The target is a protoglobin domain-containing protein from Peribacillus.

Target sequence: MKRIWRNKQKIDSIDYMQYKEHVGINNREYPSVLNQVDMIHLTIEDLCIIRSLQEQVKEHLTQIVGDFYKNLENEPSLMKIIKDNGSVDRLKKTLHPHMFEMFSGTIDDAYIKQRYIIAQVHVRIGLQPKWYMSAFQDLLQSLIIHVISNIKNIEQYQDNILAVTKIFNLEQQIVLEAYELENEKIRQKNLAKRDD

Starting binder, 85 residues: DLKERLRSVETLEELERLMAEYAELYDELSEELEELDDDDEEYYNTFFERAELKQEYRAAAKKFLREHPGDRLPREAWEYYESLR

In silico complex, binder last:
């Protein structure tokens, strides 16, 4: 009994530095994102932890994405936006790769650009920031319940929670910046129209 | 198979050859994804195969440069690796 229990503790311990060649920050075109990475203390070690979760996220993606869209169906205003601007099937096709890639451990220009483009589309279809923030909270909770809760080593469990909350916070910051920039474009367009 | 060859690459010439094979396979998987329905398990299997291939390719280039400090990828090749996210 003791020997079996001790062997499971060894197996449950992960060396995150095995992922050091898969992760990194290589951003040249979005310096404001680098400032925010520093502000939230998103480190290379955090990115290694995030990369270590990617396979388990992949294994649970169908459940996580399915539960997410089930919750959206309970809000008529969100369903109207989706039906007016696309389909649930198209959103599923974009959310699966988005979630998988968020756990790649790599933050570069292409990563940031793709998130900016996706967020700008949401702004243009009228998705209010509160719905976006609620959606990411739901996804974060689902990941904690289905993926991180399986970690038995308490120090590693805490490190995983911290890393995942940081990458989700960065995602939210990029979207909020996209909201601000798109709204400023609208204000400038409206001011130009009012000039006789 | 290509992922295993990327992990074991030892020379710059071998890496450049594998780069061409990677680009062709990445494009083939991308074409398959455009034809698959997202209700099909094959869609997600194909997506994940493509994403994992890209991750192994980038990791192999970084590891090779670190282990062979006298060798240099051309700037364009390095920028290509980083752009394939």
């Amino acid at each position: 009994m003791k020997r079996i229990w001790r062997n499971k503790q060894k197996i449950d311990s992960i060396d995150y530095m095995q992922y050091k060649e898969h992760v990194g920050i290589n951003n040249r075109e979005y310096p404001s994102v680098l400032n925010q990475v520093d502000m939230i203390h998103l480190t290379i070690e955090d990115l290694c932890i995030i990369r270590s979760l990617q396979e388990q996220v992949k294994e649970h993606l169908t459940q996580i994405v399915g539960d997410f869209y089930k919750n959206l169906e309970n809000e008529p205003s969100l369903m109207k936006i989706i039906k007016d601007n696309g389909s649930v099937d198209r959103l599923k096709k974009t959310l699966h790769p988005h979630m998988f890639e968020m756990f790649s451990g790599t933050i570069d220009d292409a990563y940031i650009k793709q998130r900016y483009i996706i967020a700008q589309v949401h702004v243009r279809i009228g998705l209010q920031p509160k719905w976006y923030m609620s959606a990411f909270q739901d996804l974060l909770q689902s990941l904690i319940i289905h993926v991180i809760s399986n970690i038995k080593n308490i120090e590693q469990y805490q490190d995983n929670i911290l890393a995942v909350t940081k990458i989700f916070n960065l995602e939210q910051q990029i979207v909020l910046e996209a909201y601000e920039l798109e709204n400023e474009k609208i204000r400038q367009k409206n001011l130009a129209k009012r000039d006789d | 198979d290509l992922k295993e060859r990327l992990r074991s690459v030892e020379t710059l010439e071998e890496l450049e050859r594998l780069m061409a094979e990677y680009a062709e396979l990445y494009d083939e998987l991308s074409e398959e994804l455009e034809e698959l329905d997202d209700d099909d398990e094959e869609y997600y299997n194909t997506f994940f195969e493509r994403a994992e291939l890209k991750q192994e390719y980038r990791a192999a280039a970084k590891k090779f440069l670190r282990e062979h400090p006298g060798d240099r990828l051309p700037r364009e090749a390095w920028e290509y690796y980083e752009s394939l996210r």

Every structure and every rise or fall in binding described here is computed by a model that judges predicted interfaces; none of it has been measured.

Hey, D38L together with K62A: good idea or bad idea for binding? Bad idea, by prediction; binding drops, and the starting binder stays the working design. D38 sits in a binder loop, against the target's K93 but also near D89, a like charge. K62, on the binder's third helix, hydrogen-bonds through its side chain to the backbone of the target's V23. The model finds no dependable placement for the variant, so its new contacts can't be read. One inference is that alanine, with no polar group on its side chain, gives up the K62 bond.

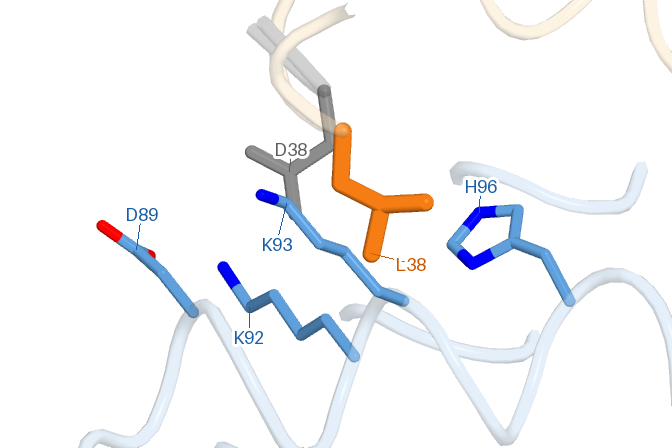
Close-up of D38L, with the old side chain gray, the new one orange, and the target's D89, K92, K93 and H96 blue. The close-ups each come from a single predicted structure, whose polar contacts are dashed; the description keeps to bonds found in a majority of the models.

Does binding survive E32L plus K62A intact? No, it is predicted to weaken, and the working design is unchanged. E32, on the binder's second helix, has no lasting contact with the target, while K62 still holds the backbone of the target's V23. Again the variant has no trustworthy placement. Losing the K62 hydrogen bond is a plausible cost here too, though E32L could also contribute.

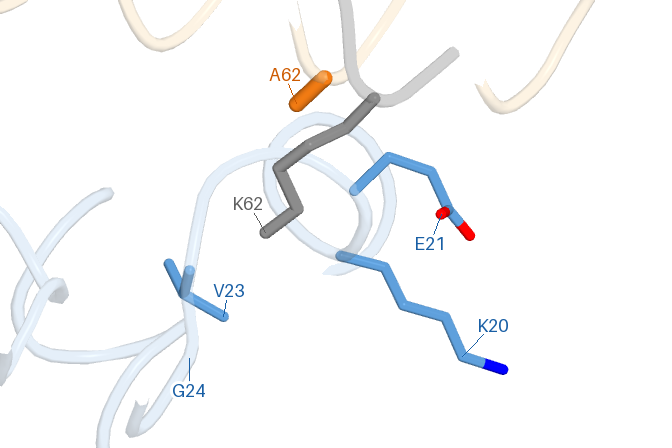
Close-up of K62A, with the target's K20, E21, V23 and G24.

Is the variant with F47Y and E82L worse at binding than the working design? No, it's predicted to be better, and both replacements are carried forward. F47, on the third helix, rests against the target's P97 and F100. Y47 keeps P97, gives up F100 and gains a hydrogen bond to E101. On the fourth helix, E82 sits near the target's D108, and L82 makes no lasting contact. Removing that like-charge pair may help, but the two replacements can't be separated.

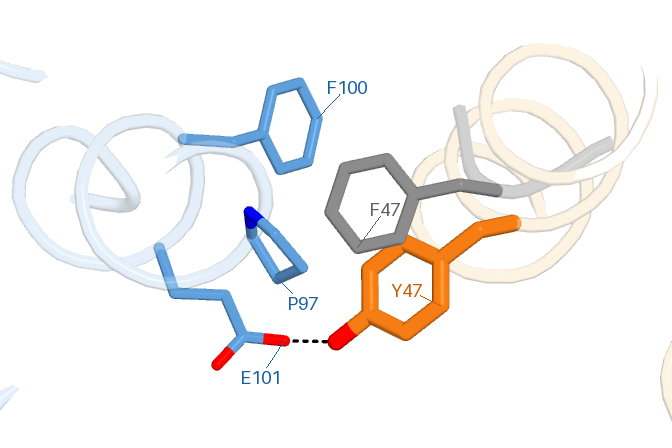
Close-up of F47Y, with the target's P97, F100 and E101.

Before I put D39H and A51G on the order sheet, tell me: do they hurt binding to the target? Yes, binding is predicted to suffer, so neither is kept. D39, in the loop, lies against the target's K93; A51, on the third helix, touches F100. No reliable arrangement emerges for the variant. Glycine has no side chain to offer F100 and tends to loosen a helix, which may be part of the problem, but D39H is not ruled out.

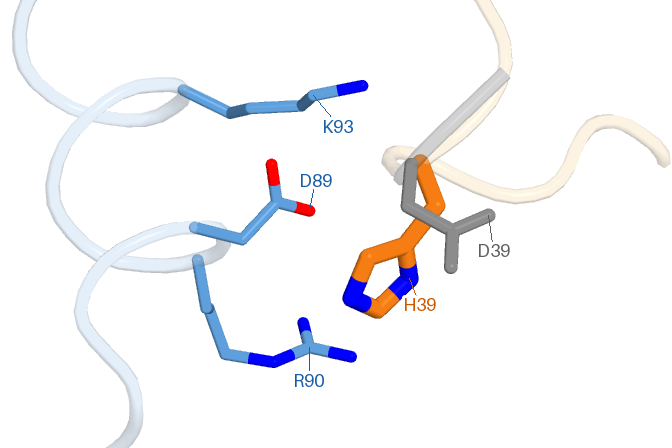
Close-up of D39H, with the target's D89, R90 and K93.

Label the variant with R7Q and Y47W as gain, loss, or neutral with respect to binding. Gain, by prediction, and the working design now carries Q7 and W47. Position 7, on the first helix, has no lasting target contact before or after. At position 47, the tyrosine's hydrogen bond to the target's E101 disappears, but tryptophan lies against P97, F100 and E101 together. Its larger aromatic surface probably suits this patch. The binder's Q55 also comes to rest on F100.

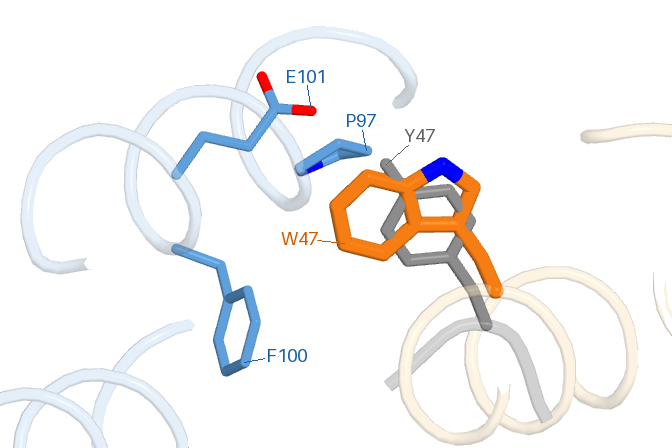
Close-up of Y47W, with the target's P97, F100 and E101.

Which direction does binding move with D38L, this time paired with A51S? Upward, the model predicts, and both replacements join the working design. D38 has been forming a salt bridge with the target's K93. L38 instead nestles against I117 and V121, a greasy pair that plausibly suits leucine. S51 keeps A51's contact with F100 and adds packing and a hydrogen bond to E101. The whole binder shifts: E41 takes up a salt bridge with K93, and D39's backbone hydrogen-bonds to R90, while F48 leaves K58 and L61. The gain belongs to the combination.

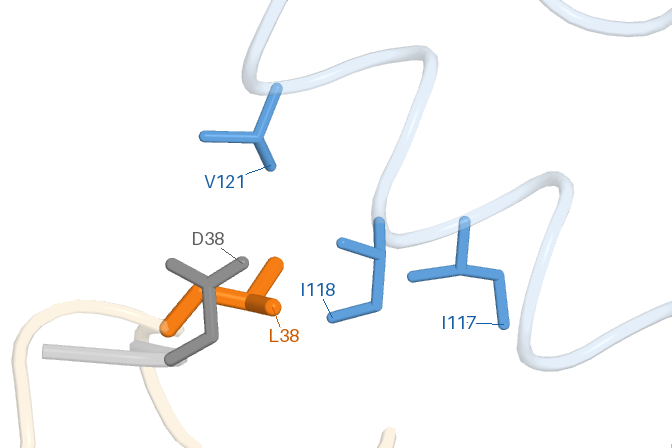
Close-up of D38L, the old binder laid onto the new pose, with the target's I117, I118 and V121.

Hey, W47Y with K63R: good idea or bad idea for binding? Bad idea, by prediction; binding falls a long way, and W47 and K63 stay. In the shifted pose W47 reaches the target's P97, H98, E101, Q114 and I118, and hydrogen-bonds to E101. K63 has no lasting contact. The variant can't be placed with any assurance, but tyrosine's smaller ring may not cover what tryptophan does.

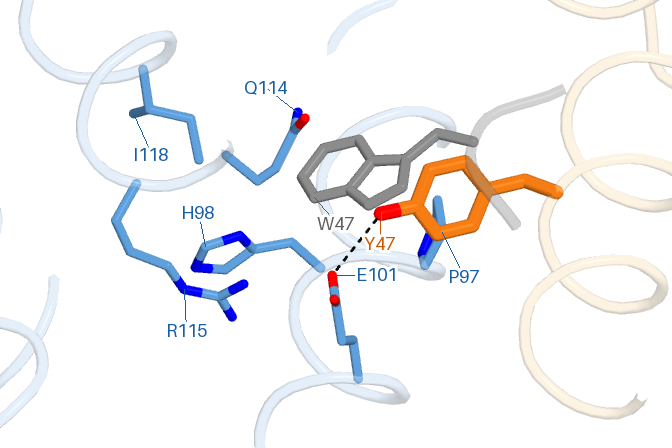
Close-up of W47Y, with the target's P97, H98, E101, Q114, R115 and I118.

Does binding survive R50Y and S83T intact? No, it is predicted to weaken badly, and the working design stands. R50, on the third helix, hydrogen-bonds to the target's Q114. S83, on the fourth, only grazes N26 and R28. With no dependable pose for the variant, the contacts don't show which replacement matters; loss of the R50 bond is one possibility.

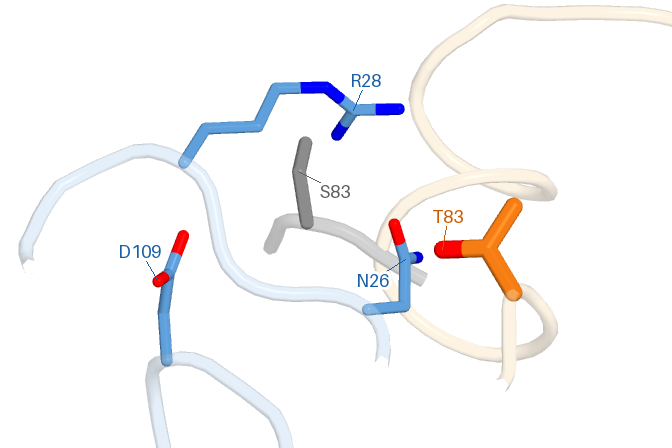
Close-up of S83T, the variant laid onto the earlier design's pose, with the target's N26, R28 and D109.

Is the variant with Y44I and W47Y worse at binding than the working design? Yes, it's predicted to be worse, and it is set aside. Y44 lies against the target's T94 and P97; I44 meets H96 and P97. Y47 keeps P97, E101 and the hydrogen bond to E101, but loses H98, Q114 and I118. The binder moves as well: L38 leaves V121 for R90, and D37 and D39 form salt bridges with R90. Those new charge pairs apparently don't repay the lost aromatic contact.

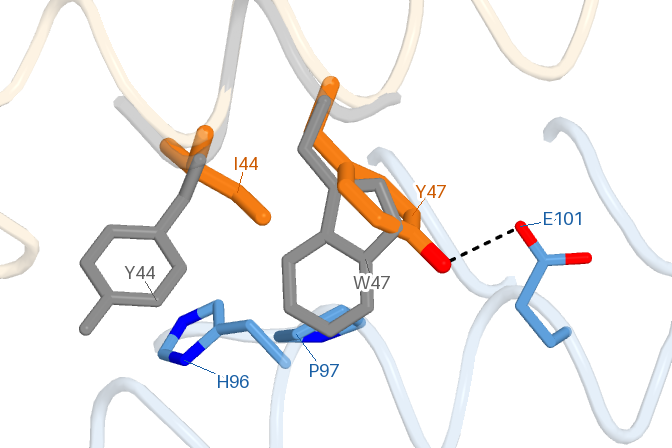
Close-up of W47Y and Y44I, the old binder laid onto the new pose, with the target's H96, P97 and E101.

Before I put Q55D and E79M on the order sheet, tell me: do they hurt binding to the target? Yes, and severely, according to the prediction, so both are dropped. Q55, on the third helix, hydrogen-bonds to the target's Q54 and rests on F100. E79, on the fourth, has no lasting contact. The variant's position is unclear. Aspartate is shorter than glutamine and may not span the same two neighbors.

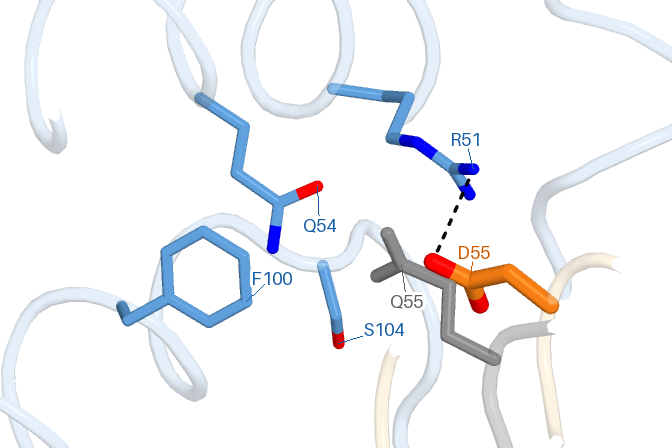
Close-up of Q55D, with the target's R51, Q54, F100 and S104.

Label the variant with Y22F and K62A as gain, loss, or neutral with respect to binding. Gain, by prediction, and both replacements are carried forward. Residue 22, on the second helix, has no lasting target contact either way. K62 now only lies against the target's E21, without the earlier hydrogen bond to V23, so alanine may have less to lose than before. A62 touches E21 and H22, and the binder's R58 settles against T106.

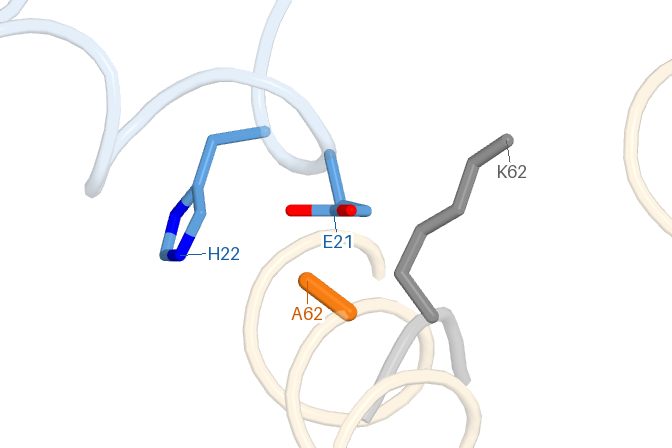
Close-up of K62A, with the target's E21 and H22.

Which direction does binding move with W47Y and K63R, now that F22 and A62 are in place? Sharply downward, the model predicts, and the working design keeps W47 and K63. This time the contacts are readable. Y47 still hydrogen-bonds to the target's E101 and adds a side-chain bond to the backbone of A110, but it loses P97, H98 and I118. Nearby, Y44 leaves P97, F48 leaves H96 and L38 leaves V121. Residue 63 touches nothing lasting in either version, so the smaller ring at 47 is the likelier cause.

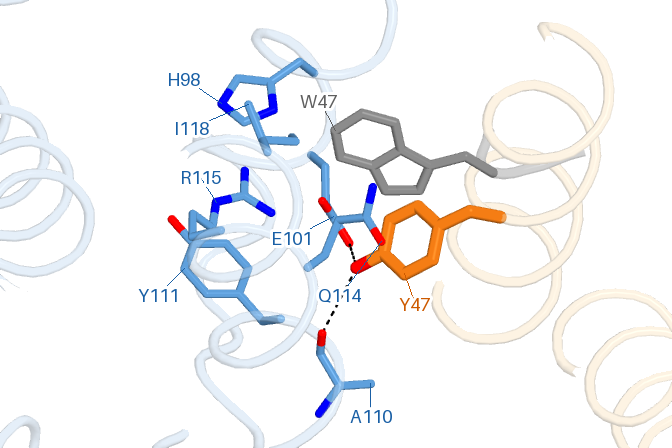
Close-up of W47Y, with the target's H98, E101, A110, Y111, Q114, R115 and I118.

Hey, Y44I and W47Y on this newer background: good idea or bad idea for binding? Bad idea, by prediction; binding drops steeply, and neither replacement is kept. Y44 still sits on the target's T94 and P97, and W47 still spans P97 to I118. The variant has no reliable pose, so the loss can't be traced contact by contact. Giving up aromatic surface at two neighboring sites is a reasonable suspect.

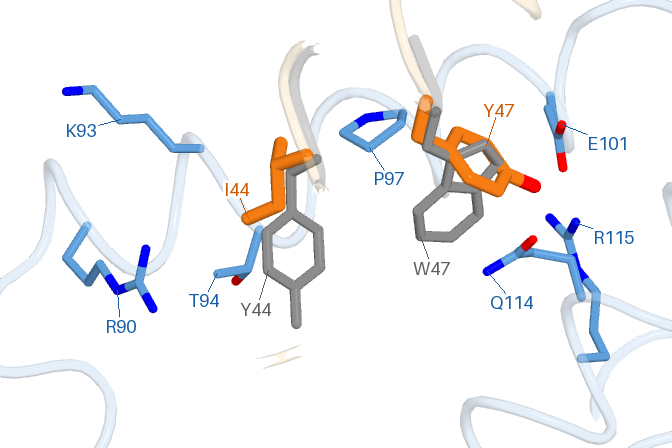
Close-up of W47Y and Y44I, the variant laid onto the earlier design's pose, with the target's R90, K93, T94, P97, E101, Q114 and R115.

Does binding survive S8R and W47Y intact? No, it is predicted to weaken, so the working design is unchanged. Residue 8, on the first helix, has no lasting target contact as serine or arginine. Y47 again bonds to the target's E101 and the backbone of A110, while P97, H98 and I118 go uncovered. F48 also loses H96, and S51 loses F100. An extra hydrogen bond seems not to replace tryptophan's broad contact.

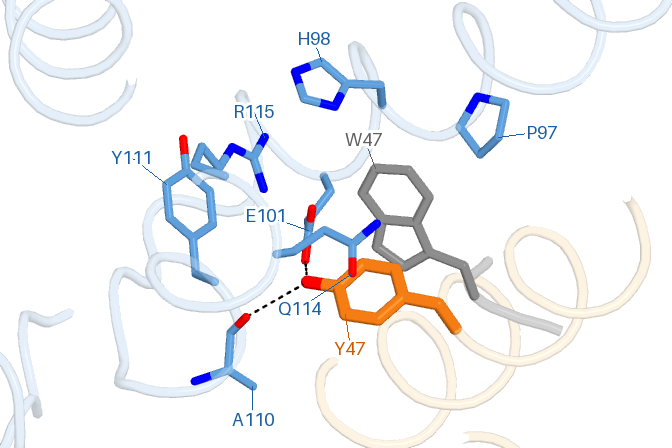
Close-up of W47Y, with the target's P97, H98, E101, A110, Y111, Q114 and R115.

Is the variant with W47L and A59V worse at binding than the working design? Yes, it's predicted to be worse, and W47 and A59 remain. L47 keeps only the target's P97 and Q114, and it can't form a side-chain hydrogen bond to E101. V59 rests on H22 more firmly than A59 did. That small gain apparently doesn't offset what leaves with the tryptophan.

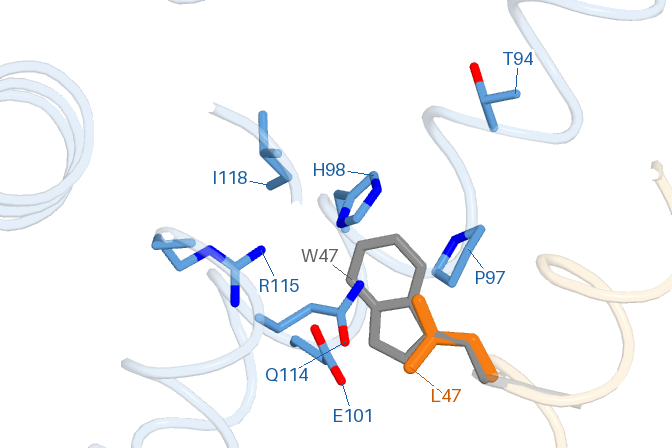
Close-up of W47L, with the target's T94, P97, H98, E101, Q114, R115 and I118.

Before I put E52F and Q55N on the order sheet, tell me: do they hurt binding to the target? Yes, binding is predicted to suffer heavily, and neither is adopted. E52 and Q55 both lie against the target's F100, and Q55 also hydrogen-bonds to Q54. The variant has no dependable pose. Asparagine has the same amide as glutamine on a shorter chain, so reach may matter, but E52F could be equally responsible.

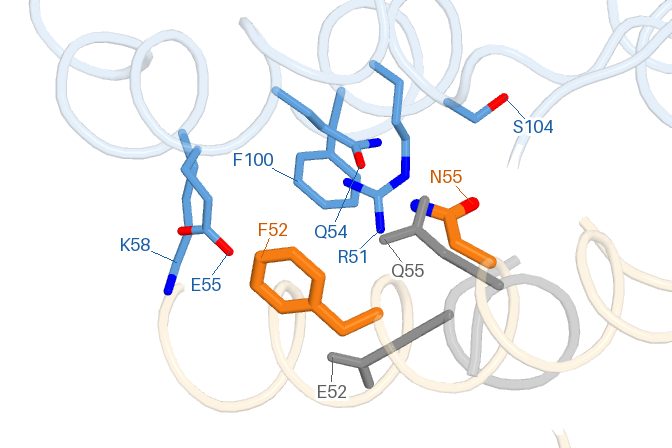
Close-up of Q55N and E52F, with the target's R51, Q54, E55, K58, F100 and S104.

Label the variant with E41D and Y57I as gain, loss, or neutral with respect to binding. Neutral, by prediction, and the working design stays as it is. E41, on the third helix, forms salt bridges with the target's R90 and K93. D41 keeps both, which may explain the level result, though its packing moves from R90 to K93. Residue 57 has no lasting target contact in either form.

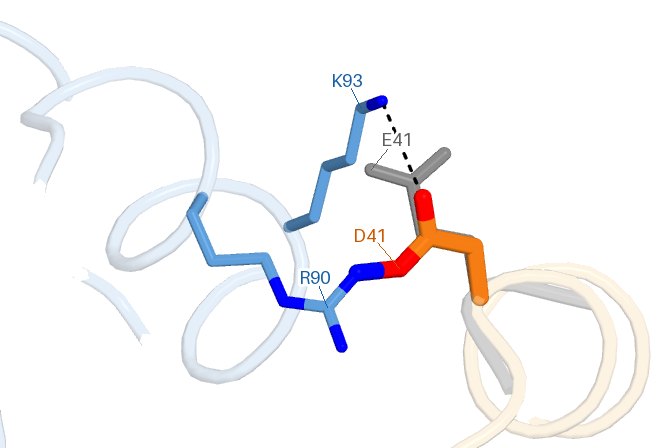
Close-up of E41D, with the target's R90 and K93.

Which direction does binding move with S83M and R85K? Nowhere much; the model predicts it stays about flat, and neither replacement is carried forward. M83 brushes the target's N26 and D108, where S83 brushes N26 alone. Residue 85 only skims A110 either way, and lysine keeps arginine's positive charge. Elsewhere, E34 gains a salt bridge with K113, and Y81 a hydrogen bond to the backbone of E21, without a clear predicted benefit.

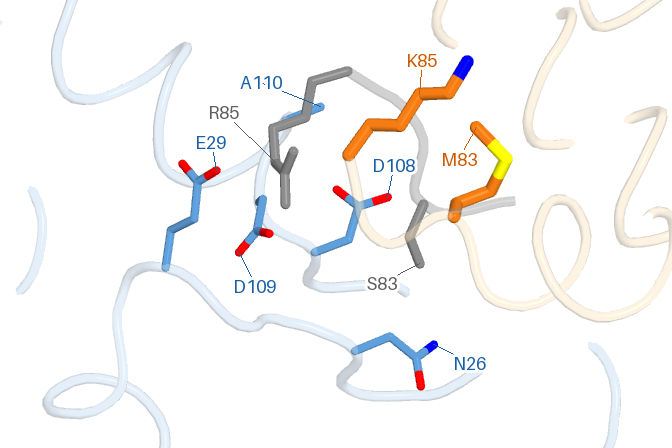
Close-up of R85K and S83M, with the target's N26, E29, D108, D109 and A110.

So which design comes out on top? The one that carries R7Q, Y22F, D38L, F47W, A51S, K62A and E82L, predicted to bind far better than the starting binder.

Best design: DLKERLQSVETLEELERLMAEFAELYDELSEELEELDLDDEEYYNTWFERSELKQEYRAAAAKFLREHPGDRLPREAWEYYLSLR

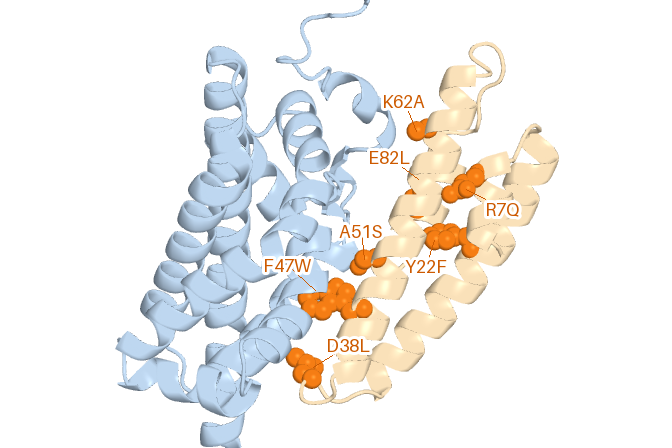
The whole final complex, target pale blue and binder pale orange, with the side chains that differ from the start as orange spheres.

What, then, does this target want from a binder? The predictions favor a third helix laid along the target's P97, F100 and E101, with a broad aromatic at its center. Position 47 is the clearest case: tryptophan covers P97, H98, E101, Q114 and I118, and every variant that swaps it for tyrosine or leucine is predicted to lose, whatever the partner. Beside it, Y44 and F48 add aromatic contact, and Y44I fares poorly, though only ever tested alongside W47Y.

Position 51 favors something small that can also bond to E101. Serine does this in a winning pair, while glycine appears in a losing one. Position 55 seems to need glutamine's full length, since both shorter replacements come with large predicted losses, each with a second change attached. At position 41, an acid facing R90 and K93 looks useful, and either length appears to serve.

Two positions depend on their surroundings. Leucine at 38 suits I117 and V121 once the binder has shifted, but fails in an earlier pairing. Alanine at 62 loses while lysine holds V23, and wins in a pair after that bond is gone. The predictions therefore favor retesting a replacement when the pose changes, keeping acids away from D108, and not trading tryptophan's wide contact for one more hydrogen bond.